The surface covered by the binder was a largely helical face of a phage tail assembly protein from Enterobacterales, where leucine, valine and aromatic side chains lay among serines and short loops. The sequence used may represent one domain of that protein.

Target sequence: MTRPIKRGETMIDKVRITEAMSQPGSLRGLKLFDVVQSDVDSMIKLLPRVTEPQLTEVDIITMHSYDFGLLVSAAVSFLAPPSAR

Starting design, a 65-residue minibinder: SEEVERRLRERLLTEAGPVAKRLARTLHRLHRAGASEASAFRAFRRHQRSLRRVWRDYERRLAAQ

Predicted starting complex, target first:
């Protein structure tokens, strides 16, 4: 993380995309087109479902663009078969 | 047919992976160089355009079945 996220008395300085990204339920309510093309509104809804520690939509909206871009990259990479990553 | 759609979707996702890795490499390079937030945003926009092309190819193949 370029800029840690303050959550109450704790600081969130490491975030990762989890195996939940591979589950069909994580894309519920989202169009595959929007997720694949990295639509910002869709990423704001997806990332809270698949981040550890879990981020909120507000966290995603307010985080540094660099950190957001890295999370999006990781999420899209998770959609690809292991051999293609 | 269901099998054809599955194969096309798998190909779509296979093609998206390298694009995502390229974004990560670009962002790491920009971070090391101390580049601006605007540079990160520009790299992200280029990433979106690349994935839109990947999706458009998938749509063409799906329509042709």
């Amino acid at each position: 993380m370029t800029r840690p996220i303050k959550r109450g008395e704790t600081m969130i300085d490491k975030v990762r995309i989890t195996e939940a990204m591979s589950q069909p339920g994580s894309l519920r309510g989202l169009k595959l087109f929007d997720v694949v093309q990295s639509d910002v509104d869709s990423m704001i809804k997806l990332l809270p479902r698949v981040t550890e520690p879990q981020l909120t939509e507000v966290d995603i909206i307010t985080m540094h663009s660099y950190d957001f871009g890295l999370l999006v990259s990781a999420a899209v990479s998770f959609l690809a078969p292991p051999s293609a990553r | 047919s269901e099998e054809v759609e599955r194969r096309l979707r798998e190909r779509l996702l296979t093609e998206a992976g390298p694009v995502a890795k390229r974004l990560a490499r670009t962002l790491h390079r920009l971070h090391r160089a101390g580049a601006s937030e605007a540079s990160a945003f520009r790299a992200f926009r280029r990433h979106q355009r690349s994935l839109r092309r990947v999706w458009r190819d998938y749509e063409r193949r799906l329509a042709a079945q």

Nothing was measured at the bench: all structures were computed, and each effect was judged by how a prediction model rated the interface.

The binder laid two helices across this face. Its first helix ran along the target from Tyr66 to Arg85 and also reached Leu32 and Val36. Its second covered the target's stretch from Leu32 to Val40 and the region from His64 to Val72. In each round a script made one or more swaps in the best design so far, called the reference, which at first was the starting design.

Round 1 tried Ala20Leu in the binder's first helix. The alanine sat against the target's Ser73, Val76 and Ser77, and its backbone formed a hydrogen bond with Ser73. The variant scored below the reference and was dropped. It could not be placed on the target with confidence, so no new contacts could be read. Probably the helices approached too closely here to admit a leucine.

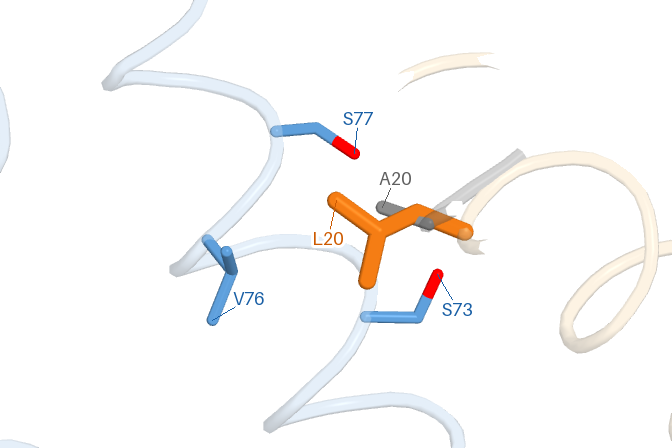
Ala20Leu beside target Ser73, Val76 and Ser77, with the old side chain in gray, the new one in orange and target residues in blue. Dashes in these pictures mark polar contacts in a single prediction; the text goes by what most predictions agree on, which may be fewer bonds.

In round 2, Thr14Ser altered a first-helix residue that rested on the target's Ala84. The swap was predicted to be harmless, with no real gain, and the reference kept its threonine. Serine touched target Pro81 instead. Threonine's extra methyl group seemed to matter little at this edge of the site.

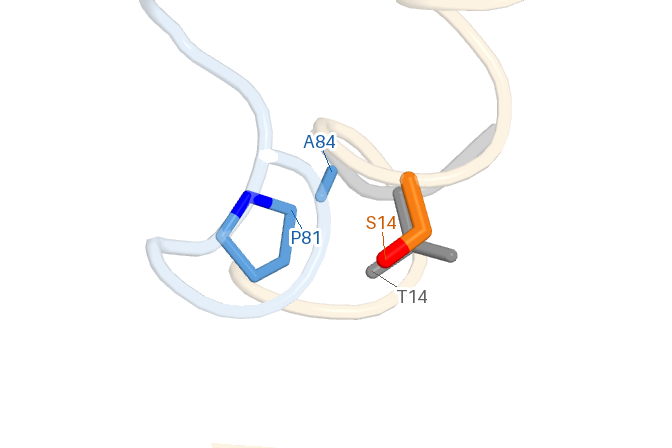
Thr14Ser with the target's Pro81 and Ala84.

Round 3 paired His47Thr with Arg52Thr in the second helix. His47 had a hydrogen bond to target Ser38, while Arg52 only grazed target Gln37. Together the swaps were predicted to be harmful, and neither was kept. The modelled complex was too uncertain to interpret. A short, branched threonine may have failed to reach Ser38, and it also suits a helix less well, but the effects of the two swaps could not be separated.

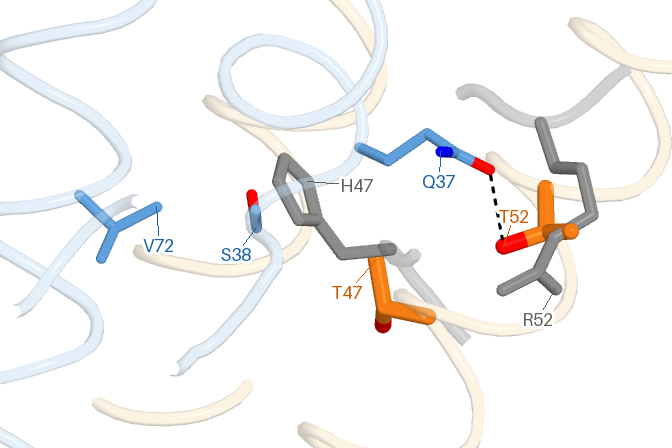
His47Thr and Arg52Thr near target Gln37, Ser38 and Val72.

Leu13Tyr followed in round 4, at a first-helix position that leaned on target Leu79. It scored level with the reference and was not adopted. Tyrosine still met Leu79. Elsewhere, binder Leu23 picked up target Gly69 and binder Ala40 picked up target Ser65, while binder Arg9 left target Leu32. The position apparently had room for a ring that could do the leucine's job.

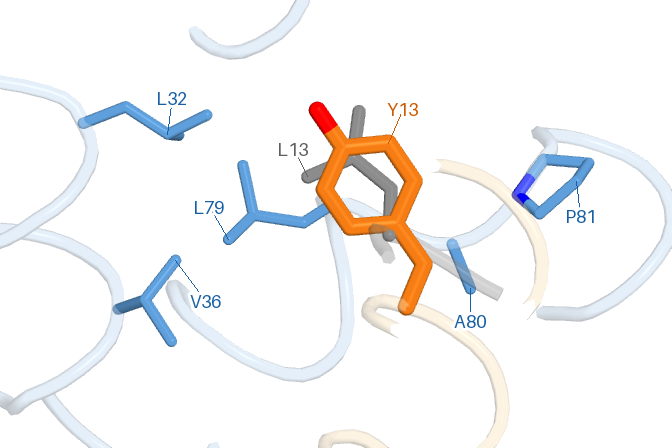
Leu13Tyr among target Leu32, Val36, Leu79, Ala80 and Pro81.

Round 5 combined Glu10Met and His31Phe, toward opposite ends of the first helix. Glu10 had no consistent partner on the target, and His31 lay against the target's Thr2 and Tyr66. The pair was predicted to be harmless but no improvement, so the reference stood. Methionine reached target Pro81, and phenylalanine kept the histidine's partners. One flat ring may simply have stood in for another, and the added nonpolar contact brought no visible net benefit.

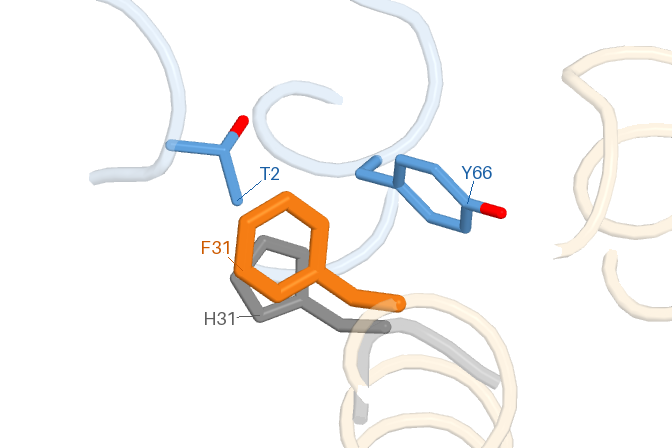
His31Phe next to the target's Thr2 and Tyr66.

The swap in round 6 was Ala24Val, where the first helix passed lightly over target Leu70 and Ser73. This design scored below the reference and was set aside. No reliable arrangement of the two chains emerged. Valine branches close to the backbone, so it may have crowded the target helix or weakened the binder's own.

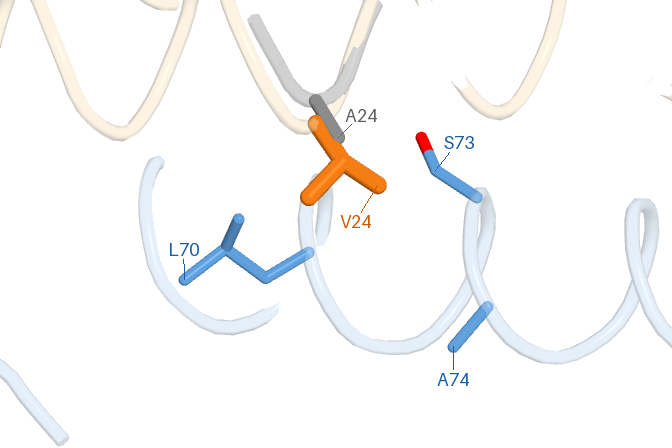
Ala24Val facing target Leu70, Ser73 and Ala74.

Round 7 made Ala40Phe in the second helix, where the alanine touched target Tyr66. The result scored far above the reference and replaced it, carrying Phe40 forward. Phenylalanine had the same partner, Tyr66, while binder Leu23 eased away from target Ser73 and binder Phe44 from target Ser38. The list of partners therefore did not explain so large a gain. A plausible reading was that an aromatic ring covered much more of the tyrosine than a methyl group could.

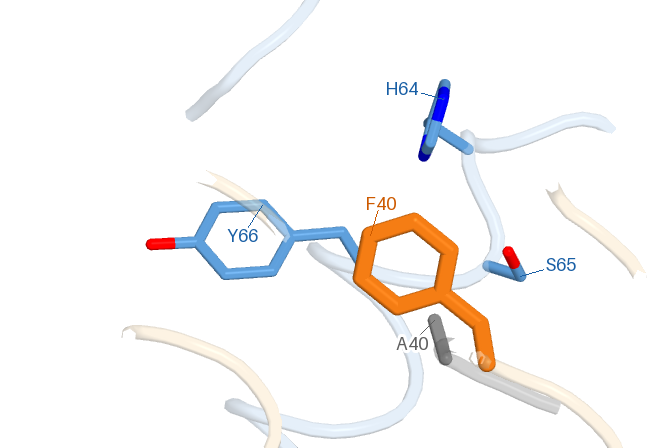
Ala40Phe with target His64, Ser65 and Tyr66.

In round 8, Leu51Ala shortened a second-helix side chain that lay on the target's Val36 and Gln37. The swap was predicted to be harmless, and with nothing gained the leucine stayed. Alanine held on to Gln37 but not Val36, and binder Ala20 lost touch with target Ser77. The leucine's contact with Val36 seemed dispensable, perhaps because binder Leu12 and Trp55 also covered that valine.

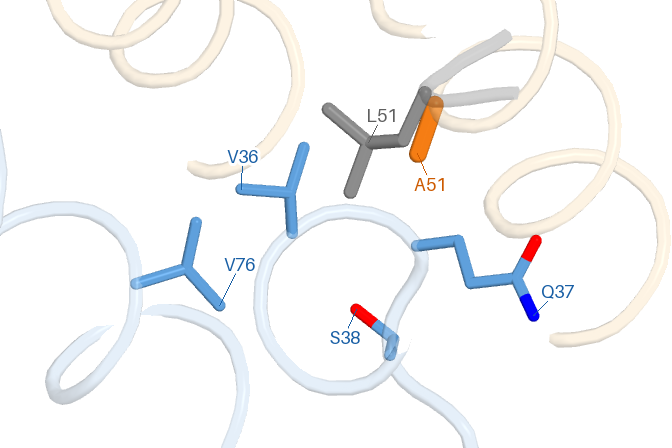
Leu51Ala near target Val36, Gln37, Ser38 and Val76.

Round 9 tested Trp55Tyr, farther along the second helix. The tryptophan spread over a hydrophobic patch formed by target Leu32, Phe33 and Val36. The variant scored far below the reference and was discarded. Tyrosine reached only Phe33. This suggested that being aromatic was not enough, and that the patch called for the breadth of tryptophan's fused rings.

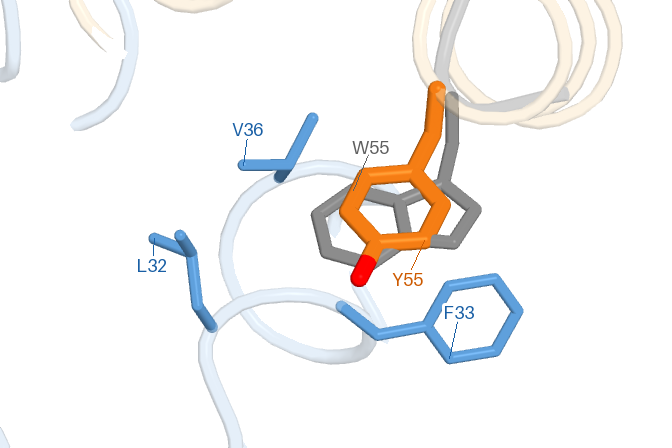
Trp55Tyr against the target's Leu32, Phe33 and Val36.

Gln48Leu, in round 10, replaced a second-helix glutamine that formed a hydrogen bond with the backbone of target Ser38. It was predicted to be very harmful, and glutamine was retained. The model found no trustworthy placement for this binder. Leucine's side chain cannot form hydrogen bonds, so it would probably have left a polar backbone group in the target's loop without a partner.

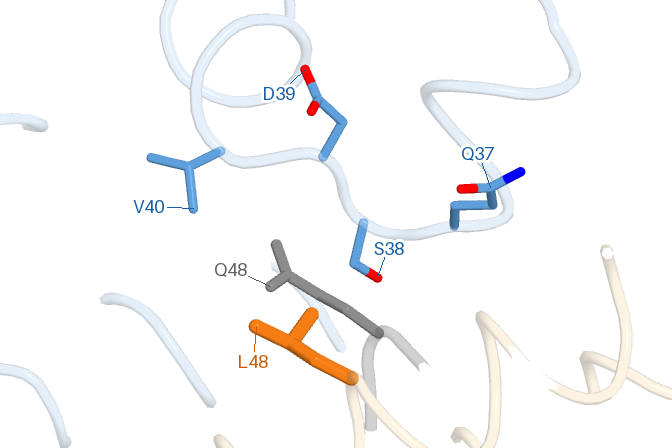
Gln48Leu beside target Gln37, Ser38, Asp39 and Val40.

Round 11 introduced two acidic residues, His28Glu in the first helix and Phe41Asp in the second. In the reference, His28 had a hydrogen bond to target Tyr66 and rested on target Leu70, while Phe41 just brushed target Ser65. The pair was predicted to be helpful, and both swaps entered the new reference. Glu28 made only faint contact with Tyr66 and Leu70, as did Asp41 with Ser65, but binder Glu37 gained a hydrogen bond to Ser65. That bond may have contributed, as may added negative charge on an arginine-rich binder. Neither swap could be credited alone.

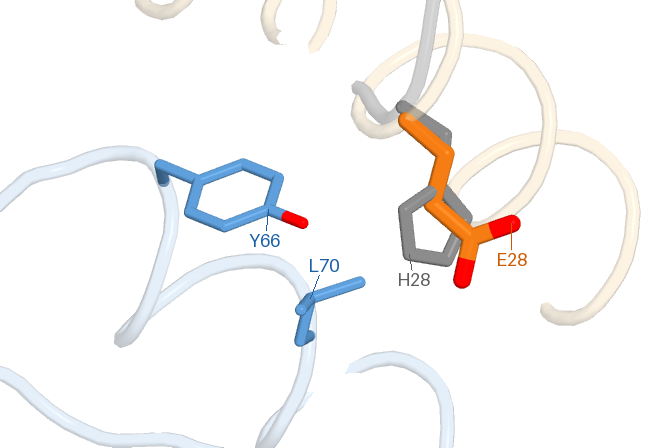
His28Glu with the target's Tyr66 and Leu70.

Round 12 repeated Trp55Tyr on the updated reference, in which the tryptophan still covered target Leu32, Phe33 and Val36. The swap was predicted to be harmful and was left out. Once more tyrosine kept only Phe33, and this time binder Arg9 also came off Leu32. Seeing the same loss in two backgrounds strengthened the inference that this patch needed the larger ring system.

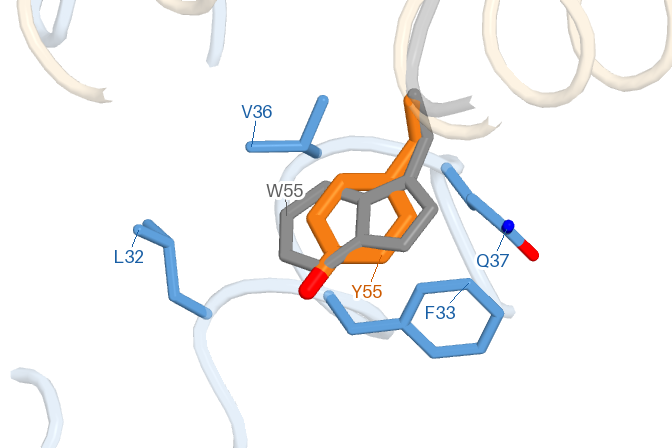
Trp55Tyr among target Leu32, Phe33, Val36 and Gln37.

In round 13 the swap was Leu23Glu, at a first-helix position in slight contact with target Gly69 and Ser73. The design scored far below the reference, which stayed as it was. Glutamate only skimmed Ser73. Binder Ala20 lost its backbone hydrogen bond to that serine and binder Trp55 lost target Val36, although binder Phe40 gained target Ser65 and binder Phe44 gained target Ser38. A charge in this sheltered spot may have shifted the whole binder, even though the leucine had touched the target so little.

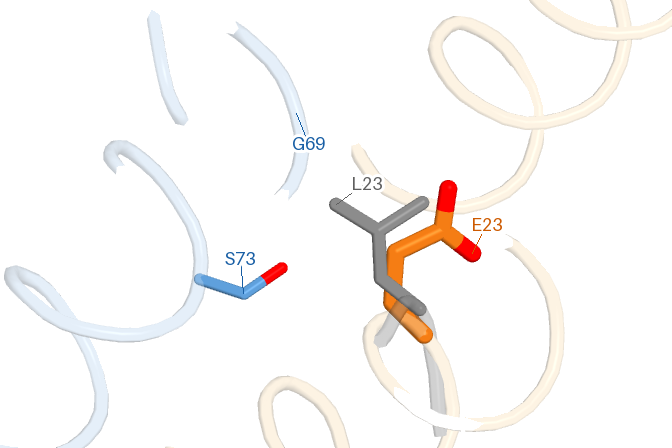
Leu23Glu opposite target Gly69 and Ser73.

Round 14 joined Glu28Val in the first helix to Phe44Val in the second. Glu28 lay at the fringe of target Tyr66 and Leu70, whereas Phe44 nestled among target Val40, Phe68 and Val72. The combination was predicted to be very harmful and went no further. Its position on the target was too doubtful to yield contacts. Valine may have left the phenylalanine's hydrophobic pocket underfilled, though the swap at position 28 could have shared the blame.

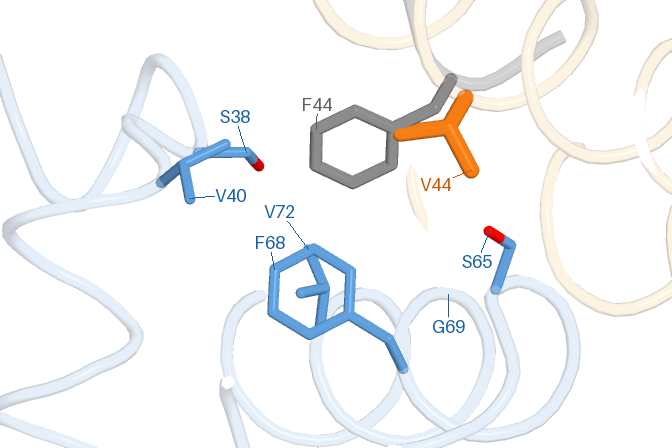
Phe44Val with target Ser38, Val40, Ser65, Phe68, Gly69 and Val72.

Round 15 made Phe44Asn alone, replacing the ring that sat among target Val40, Phe68 and Val72. It scored far below the reference and was rejected. Asparagine gave up those partners and formed a hydrogen bond to the backbone of target Ser65. Binder Phe40 also gained Ser65, while binder Trp55 slipped off target Val36. The new polar bond apparently could not repay the lost hydrophobic packing.

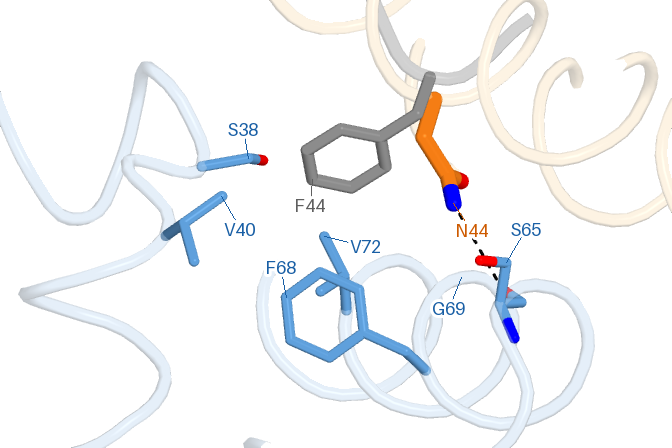
Phe44Asn amid target Ser38, Val40, Ser65, Phe68, Gly69 and Val72.

His47Phe came in round 16, at the second-helix histidine that formed a hydrogen bond with target Ser38. The swap was predicted to be harmful, so histidine remained. Phenylalanine lay against target Ser38 and Val72 without the bond. Binder Arg52 gained target Gln37, but binder Phe44 lost target Val40. The position seemed to favor a polar group able to reach the serine, which also fit the result with threonine in round 3.

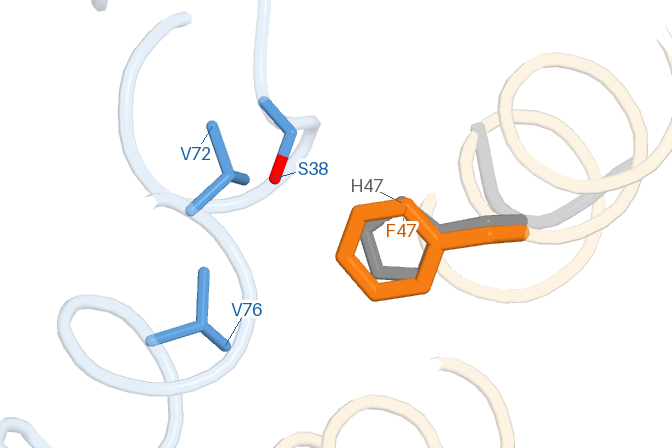
His47Phe near the target's Ser38, Val72 and Val76.

Round 17 tried Ala20Arg in the first helix. The alanine still sat against target Ser73, Val76 and Ser77, with its backbone bonded to Ser73. This variant scored far below the reference and was not kept. As with leucine in round 1, no dependable complex was predicted. A nonpolar and a charged replacement had now both fared badly, pointing to size as the likely shared problem.

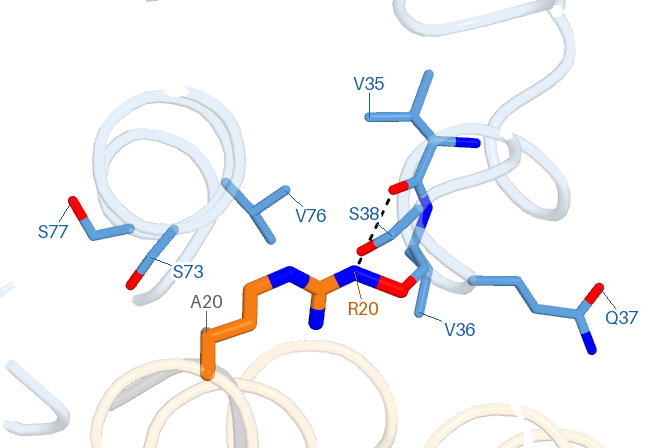
Ala20Arg with target Val35 to Ser38, Ser73, Val76 and Ser77.

In round 19, Gly17Ala added a methyl group to the first helix where glycine had scarcely met target Ser77. The swap was predicted to be helpful, and the variant became the reference. Alanine made light contact with target Ser77, Ala80 and Ala84, and binder Arg52 settled against target Gln37. Such modest contacts did not clearly account for the gain. Alanine favors a helix much more than glycine does, so it may have steadied the binder while filling a small gap.

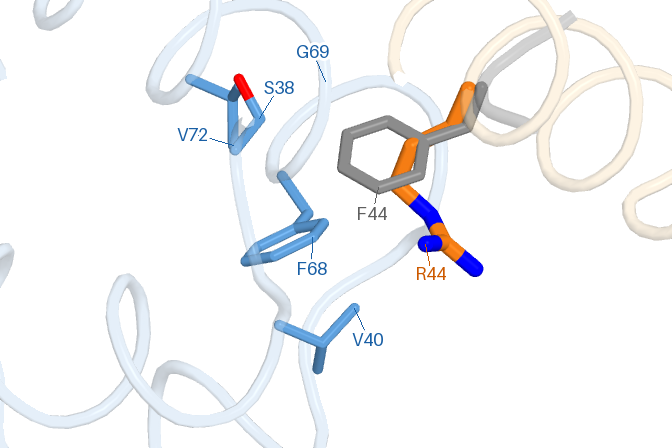
Phe44Arg with target Ser38, Val40, Phe68, Gly69 and Val72.

That comparison was made against the same reference as round 18, which preceded it and tested Phe44Arg at the second-helix ring lying among target Val40, Phe68 and Val72. Arginine was predicted to be very harmful and was not carried into round 19. It kept only Phe68, and binder Leu12 lost target Val36 while binder Phe40 gained target Ser65. A long, charged side chain was presumably a poor match for the nonpolar pocket, in keeping with the other replacements of Phe44.

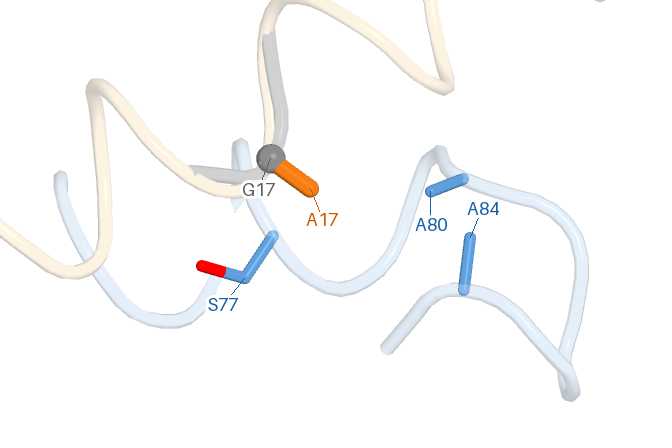
Gly17Ala beside target Ser77, Ala80 and Ala84.

The best design overall carried Gly17Ala, His28Glu, Ala40Phe and Phe41Asp. It scored far above the starting design, and its interface was predicted with confidence.

Final sequence: SEEVERRLRERLLTEAAPVAKRLARTLERLHRAGASEASFDRAFRRHQRSLRRVWRDYERRLAAQ

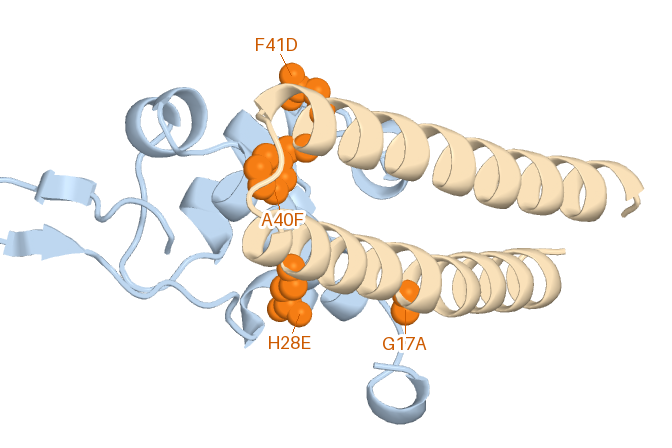
The whole final complex, with the target in pale blue, the binder in pale orange and the side chains that differ from the start as orange spheres.

Against this target, the predictions favored large aromatic side chains along the binder's second helix: Phe40 on target Tyr66 and His64, Phe44 among target Val40, Phe68 and Val72, and Trp55 across target Leu32, Phe33 and Val36. Between them they favored polar residues, His47 and Gln48, that could form hydrogen bonds with target Ser38. On the first helix they preferred alanine at positions 17, 20 and 24, close to the target helix bearing Ser73 and Ser77, and leucine over glutamate at 23. Acidic residues at binder positions 28 and 41 were favored as a pair, while positions 10, 13, 14, 31 and 51 tolerated the swaps tried. The predictions argued against adding bulk at binder positions 20 or 24, placing charge at 23 or 44, shrinking the rings at 44 or 55, and trading the hydrogen bonds at 47 or 48 for nonpolar contact.